# A minibinder against a Bacillota N-acetyltransferase

An arginine stood out at this site, on a helix where both acidic and aromatic side chains of a binder could reach it. It belonged to our target, an N-acetyltransferase from Bacillota.

The target sequence: MIITTSRWYQDLDVCKQVDNRDKPYDTELLHSMYDYLCAHGDCYYIEYNGVLVGDVSLRDSGEIAIVICKEYQNKHIGRRCVIDMLKLAKEKEMAKVTANIYSFNAQSRRMFLSVGFRQTDEEWYEYAL

The starting minibinder, 63 residues long: MSERLRRRLEALVRRLLRLGGRVIRAFIDEEDGEVVVEVERDGKRFIVFAPFSAEPEDVEAMR

Here is the predicted structure of the unmutated complex.
Amino acid sequence: MIITTSRWYQDLDVCKQVDNRDKPYDTELLHSMYDYLCAHGDCYYIEYNGVLVGDVSLRDSGEIAIVICKEYQNKHIGRRCVIDMLKLAKEKEMAKVTANIYSFNAQSRRMFLSVGFRQTDEEWYEYAL
Amino acid sequence: MSERLRRRLEALVRRLLRLGGRVIRAFIDEEDGEVVVEVERDGKRFIVFAPFSAEPEDVEAMR
Repeated sequence: MIITTSRWYQDLDVCKQVDNRDKPYDTELLHSMYDYLCAHGDCYYIEYNGVLVGDVSLRDSGEIAIVICKEYQNKHIGRRCVIDMLKLAKEKEMAKVTANIYSFNAQSRRMFLSVGFRQTDEEWYEYAL
Repeated sequence: MSERLRRRLEALVRRLLRLGGRVIRAFIDEEDGEVVVEVERDGKRFIVFAPFSAEPEDVEAMR
């Protein structure tokens, strides 16, 4: 049931992009992940034209993470969600938002740069609020 | 803000309320012509998009 809802974590390319992971998430791992994100921040499912396509989270620390299923990655959905999370972070009076993006994830890096993040370390990006 | 985008936002909000959601925030991204609504339903949170090309009545009919 949860695997059907969060199907993007069964795509090995997505798993690699998100956590440098070479195998799919099982139901127990997904439950633990969502429980953690909801307990330590805000987590949202993303719906586009009636279809669940991913999730986005903003941790209390200011770290953002976003996952979009492969077939929807070229529709600017991620960019929109990141911008929405910047608005939420500003509402929460955070000083900055951070993102950890692996070097092989060029698509995600381009997206975050297009929003206005700047690289501050090998795998870290920041947006000052 | 165009009247078309405003009507699409209203239609999306009506649909989400009909589905039992509580609207947290709603706005229009005029840069990309998107209407976006944040909703809470059944203890879960969603960011919901309706693409620029959809007509208001089509947005309301979406599940």

Every structure and binding outcome here came from computational prediction, and none was measured.

That arginine was the target's R80. In the starting model it formed salt bridges with binder D29 and D32 and lay against binder F49. Nearby, the binder's third strand paired with a target strand, through backbone hydrogen bonds from binder R45, I47 and F49 to target Y45, E47 and N49. Each candidate made one replacement in the binder and was compared with the best design so far.

## Facing the target helix

The first candidate, F27→I, was predicted to keep the affinity of the starting design. On the binder's first strand, phenylalanine had rested against target D84, whereas isoleucine only grazed D84 and K87. A ring against a carboxylate probably offered little to lose. The starting design stayed in place.

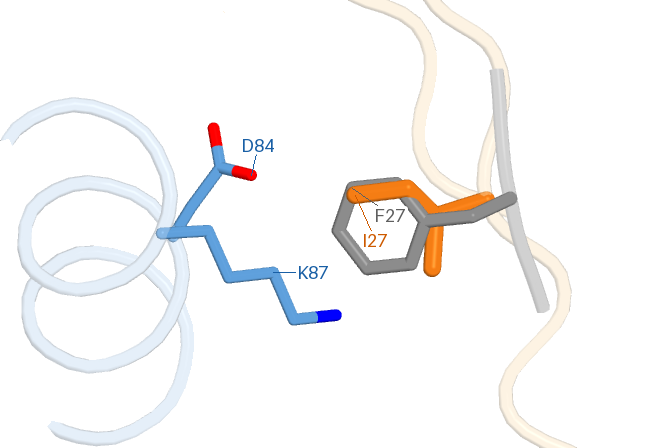
F27→I near target D84 and K87, with the old side chain in gray, the new one in orange and target residues in blue. Here and below, any dashes link polar atoms that lie close in one sampled model; some don't hold up in repeat predictions, and the text doesn't count them.

For the D32→Q variant, the predicted strength of binding persisted. This loop aspartate had formed salt bridges with target R79 and R80, while neutral glutamine simply leaned on R80. Those charge pairs seemed dispensable, perhaps because water competed for them, but with no gain, D32 was kept.

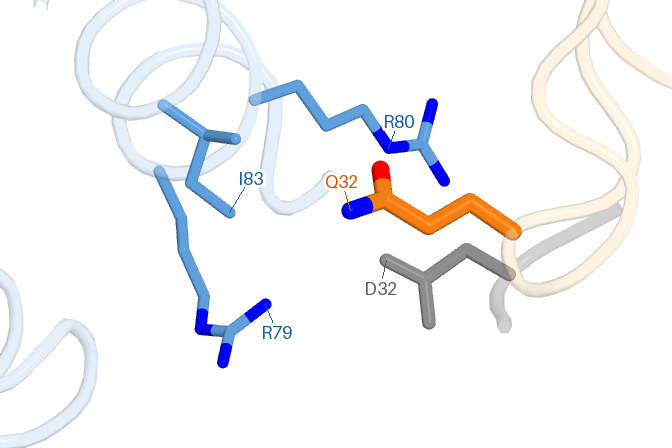
D32→Q beside target R79, R80 and I83.

## Around target Y48

Carrying P51→W, the binder was predicted to bind worse than the starting design. Proline, on the third strand, had nestled against target Y48 and N49. The tryptophan variant could not be placed reliably, so a poor fit for its large ring remained an inference. Proline stayed.

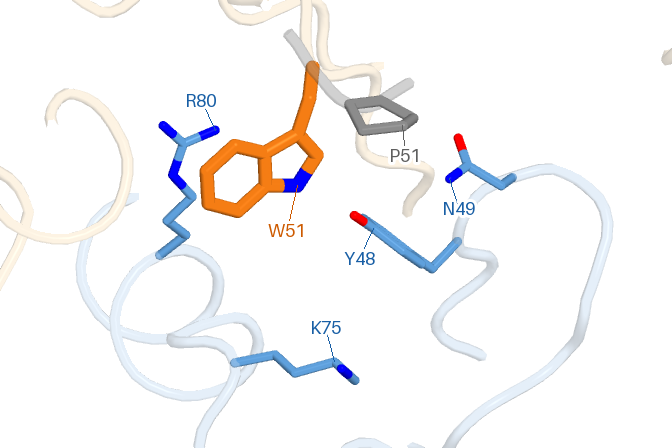
P51→W with target Y48, N49, K75 and R80.

The E34→F variant was predicted to gain a great deal of affinity. On the second strand, glutamate had made no lasting contact with the target. Phenylalanine reached target Y48 and H76, and binder D32 now touched H76 and hydrogen-bonded to it. The benefit could have come from covering those rings, from removing an unpartnered charge, or from both. This became the best design so far.

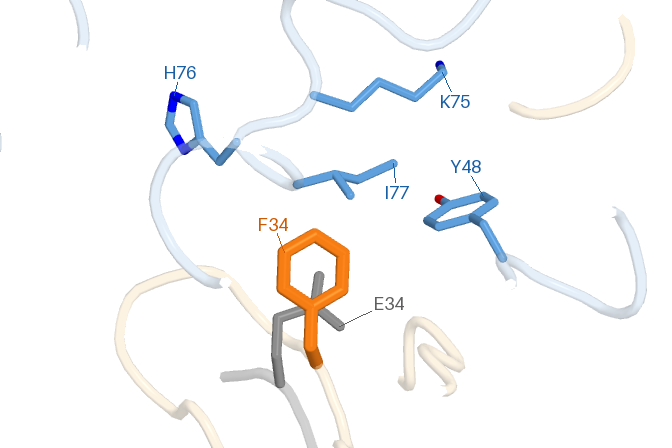
E34→F among target Y48, K75, H76 and I77.

## Across the binder's sheet and its loop

For the I47→L variant, the computed strength of binding held steady. Both residues lay against target Y44 and kept the third strand's backbone hydrogen bonds to Y45 and E47. Leucine also touched target C81, as isoleucine had in the starting model. The two hydrophobic isomers apparently did the same job, and I47 remained.

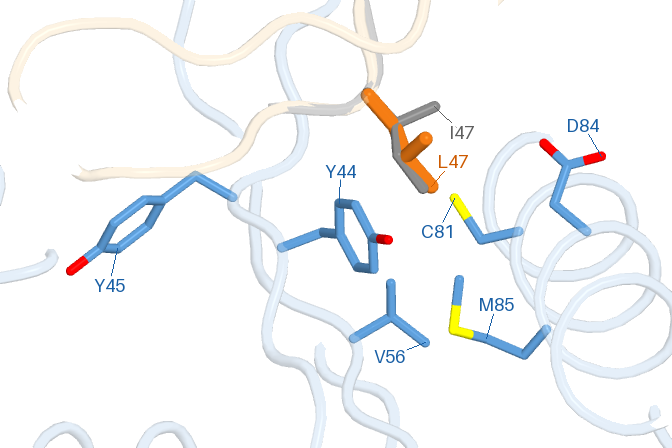
I47→L with target Y44, Y45, C81 and their neighbors.

Carrying D29→E, the binder was expected to bind worse than the best design so far. Either acid on this first-strand position pressed against target R80 and formed a salt bridge with it, so the contacts did not explain the loss. Glutamate's longer, more flexible chain may have been costlier to hold in place. The candidate was set aside.

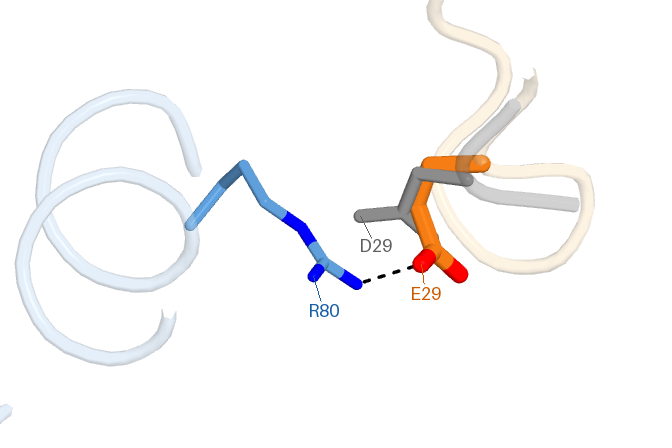
D29→E next to target R80.

The D29→K variant was predicted to lose much of its affinity. Where aspartate had paired with target R80, lysine brought a positive charge, and no dependable arrangement of the complex emerged. Repulsion was a plausible cause. Together with the glutamate result, this suggested that both charge and length mattered, and D29 stayed.

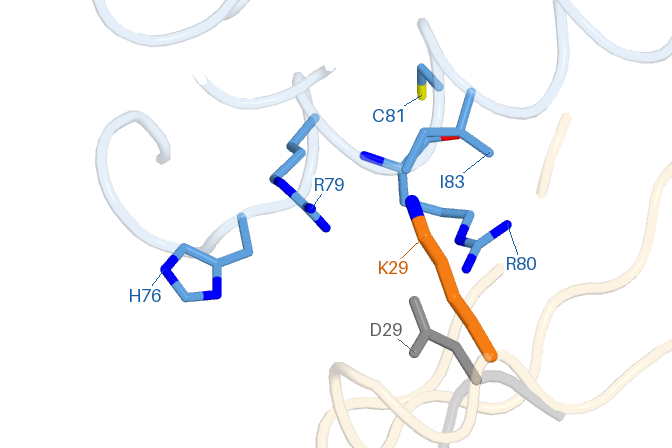
D29→K laid onto the earlier design's pose, near target H76, R79 and R80.

For the P51→R variant, the predicted strength of binding shrank sharply. Proline's contact with target Y48 and N49 gave way to an uncertain placement of the whole binder. A long, charged side chain was presumably a poor substitute for that compact ring, and it was not adopted.

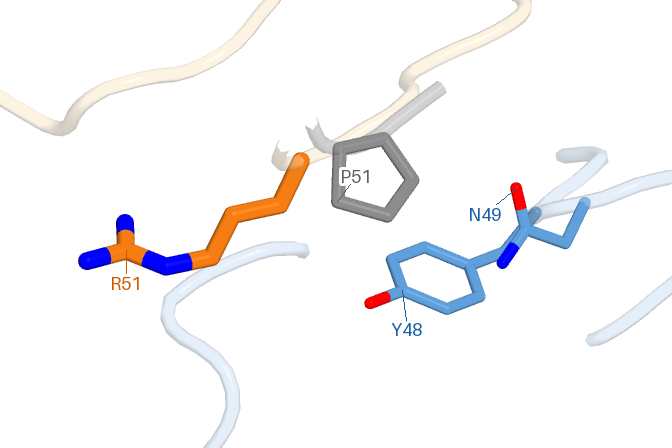
P51→R superimposed on the earlier design's pose, beside target Y48 and N49.

Carrying P51→V, the binder was modelled as binding far worse than the best design so far. Again there was no trustworthy pose to compare with proline's fit against target Y48 and N49. Because valine is small and neutral, bulk or charge alone could not account for all three losses. More likely the position depended on proline's ring shape or its restraint of the backbone. P51 was retained.

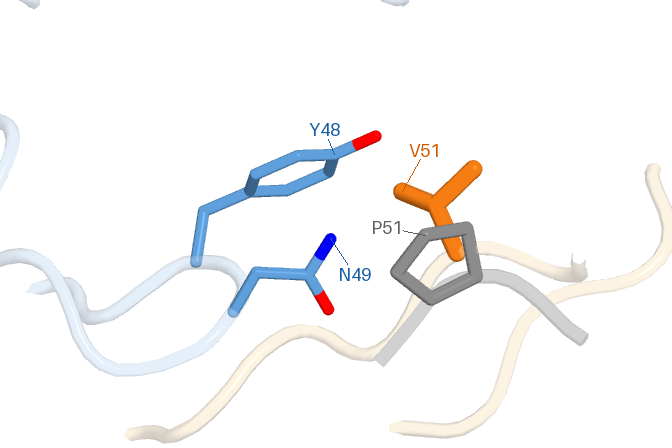
P51→V laid onto the earlier design's pose, with target Y48 and N49.

The E31→F variant was predicted to keep the affinity of the best design so far. In this binder loop, glutamate and phenylalanine each merely brushed target R79. An aromatic ring seemed to add nothing without a surface to settle on, so E31 stayed.

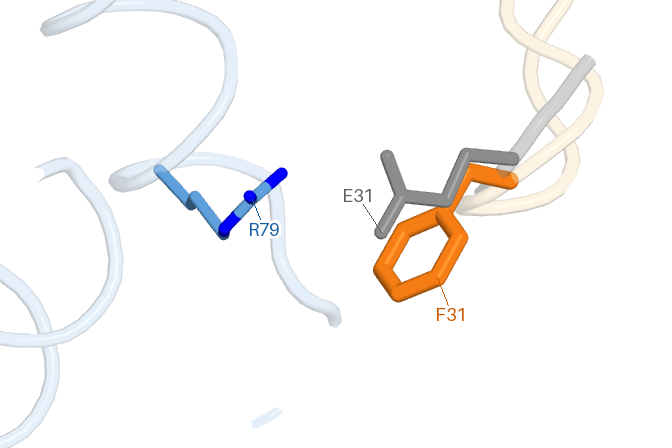
E31→F near target R79.

## Between the target's strand and helix

For the F49→L variant, the predicted strength of binding grew greatly. From the third strand, phenylalanine had contacted target I46, Y48, I77, R80 and C81. Leucine kept the backbone hydrogen bonds to target E47 and N49 but packed against just I77 and R80, while binder F34 now reached R80 too. Perhaps the smaller side chain let the surfaces settle together more comfortably, despite touching less. L49 joined F34 in the best design so far.

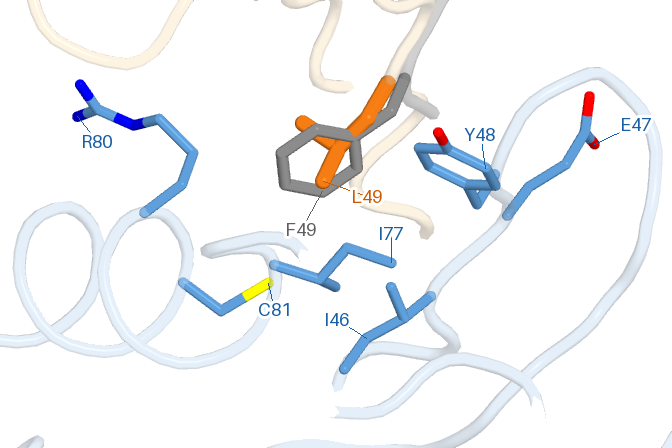
F49→L among target I46, E47, Y48, I77, R80 and C81.

Carrying F34→W, the binder was predicted to bind like the best design so far. Tryptophan met the same target residues as phenylalanine: Y48, H76, I77 and R80. Elsewhere, binder R25 lost contact with the like-charged target K87, and binder D29 lost its packing against R80. The larger ring brought no evident net benefit, and F34 remained.

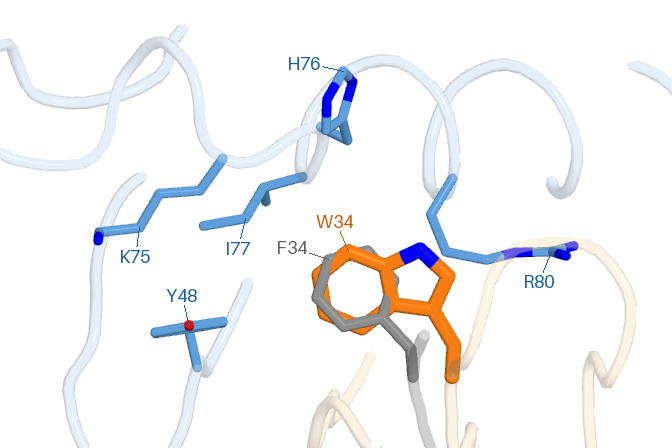
F34→W with target Y48, H76, I77 and R80.

## The margins of the interface

The V59→W variant was expected to retain about the same affinity. On the binder's second helix, valine had only skimmed target N49, and tryptophan found no consistent partner. A salt bridge between binder R25 and target E91 reappeared, without apparent benefit. Position 59 seemed too peripheral for bulk to help, and valine was kept.

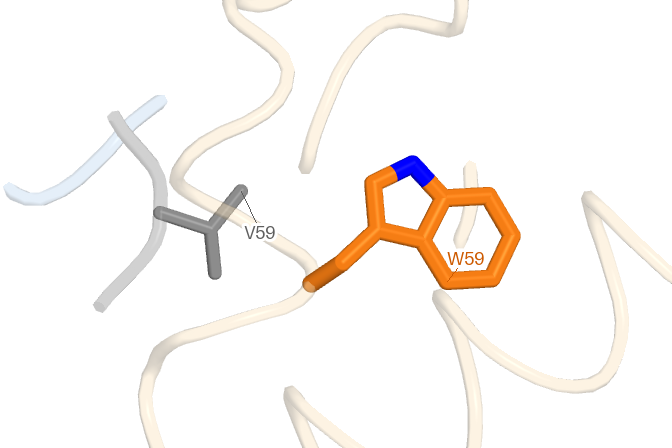
V59→W, with the old binder laid onto the new pose and no target residue close enough to draw.

For the R41→Q variant, the modelled strength of binding persisted. Neither side chain at this second-strand position engaged the target steadily, which probably explained why removing the charge mattered little. The bridge from binder R25 to target E91 appeared here as well. The replacement was not carried forward.

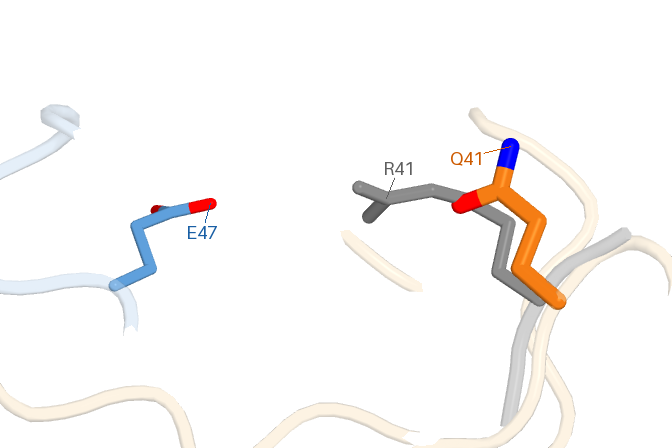
R41→Q with target E47.

Carrying R8→L, the binder was predicted to bind better than the best design so far. Neither residue, on the first helix, had a stable target contact, and binder L49 lost its contact with target I77, so the interface offered no explanation. Leucine might have improved packing within the binder itself. L8 was carried forward with F34 and L49.

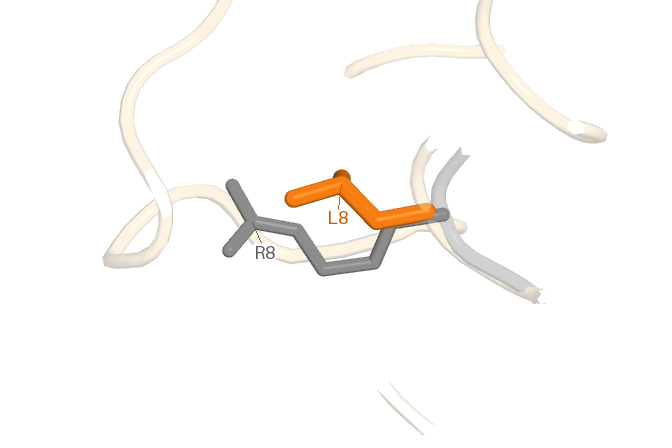
R8→L, with no target residue near enough to be shown.

## Beside target Y48 and Y44

The F34→V variant was predicted to match the affinity of the best design so far. Phenylalanine had covered target Y48, H76, I77 and R80, yet valine scarcely reached Y48. The ring's contacts were therefore apparently unnecessary in this background, and the earlier gain may have owed much to removing glutamate. F34 stayed.

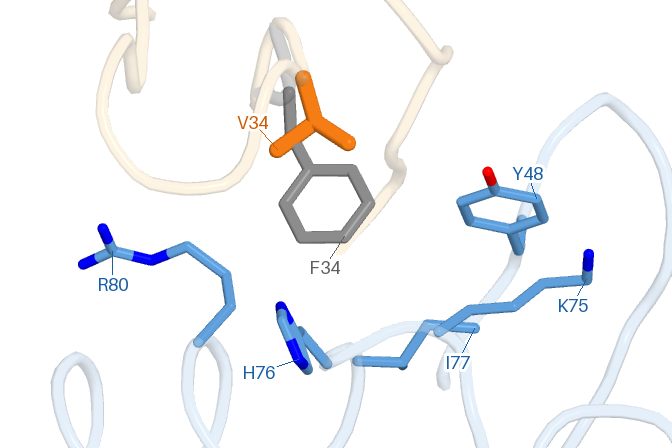
F34→V near target Y48, H76, I77 and R80.

For the F34→L variant, the computed strength of binding was about unchanged. Leucine retained contact with target Y48, H76 and R80, but not I77. Binder D32 lost its hydrogen bond to H76, binder L49 traded R80 for Y48, and binder R25 paired with target D84 while approaching the like-charged R80. Position 34 thus seemed to accept hydrophobic side chains of quite different sizes, and phenylalanine was kept.

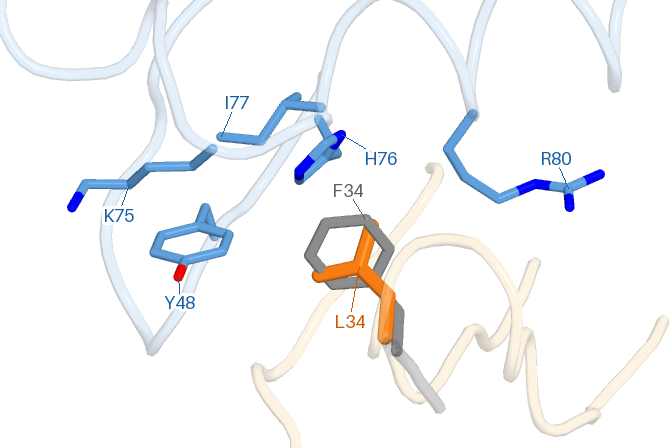
F34→L alongside target Y48, H76, I77 and R80.

Carrying I47→V, the binder was predicted to bind much like the best design so far. Valine preserved the packing against target Y44 and C81 and the backbone bonds to Y45 and E47. Both residues are beta-branched and suit a strand, so the missing carbon probably mattered little. I47 remained.

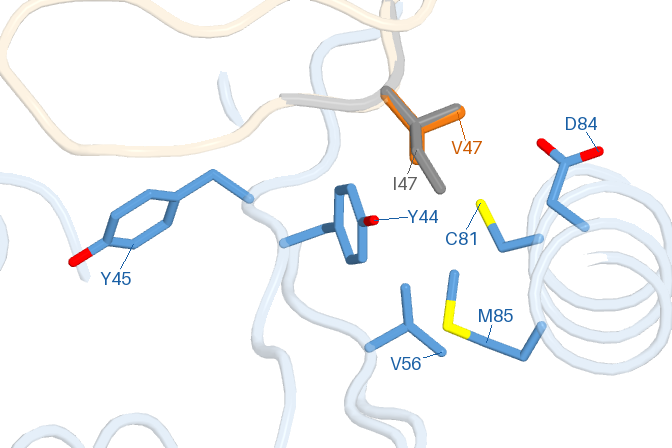
I47→V with target Y44, Y45, C81 and surrounding residues.

## The whole interface

The best design overall combined R8→L, E34→F and F49→L. It was predicted to bind far better than the start, with a confidently modelled interface.

Its sequence: MSERLRRLLEALVRRLLRLGGRVIRAFIDEEDGFVVVEVERDGKRFIVLAPFSAEPEDVEAMR

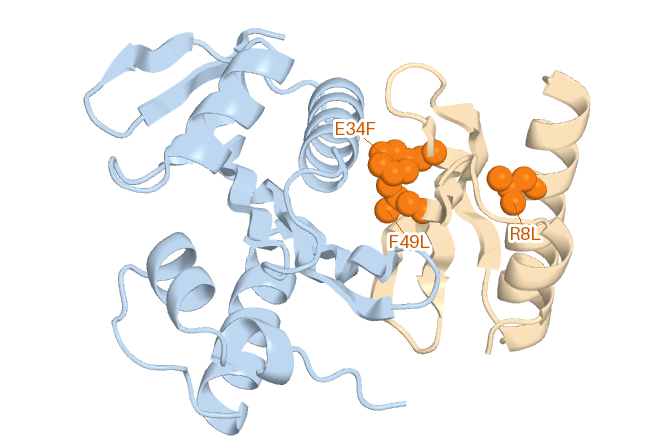
The final complex, with the target in pale blue, the binder in pale orange and the side chains from R8→L, E34→F and F49→L as orange spheres.

So what did this target want from a binder? The modelled interface rested on strand pairing between binder positions 45, 47 and 49 and target Y45, E47 and N49. Along that binder strand, the predictions favored an aliphatic residue at 47, leucine over phenylalanine at 49, and proline at 51. Opposite target R80 they favored aspartate at 29. At binder 34, phenylalanine far outdid glutamate, and tryptophan, valine and leucine later served about equally well. Away from the interface, leucine was preferred to arginine at binder 8.

The replacements tried at binder 27, 31, 32, 41 and 59 made little predicted difference. What the predictions argued against was lengthening D29 or reversing its charge, leaving glutamate at 34, and giving up the proline that lay against target Y48 and N49.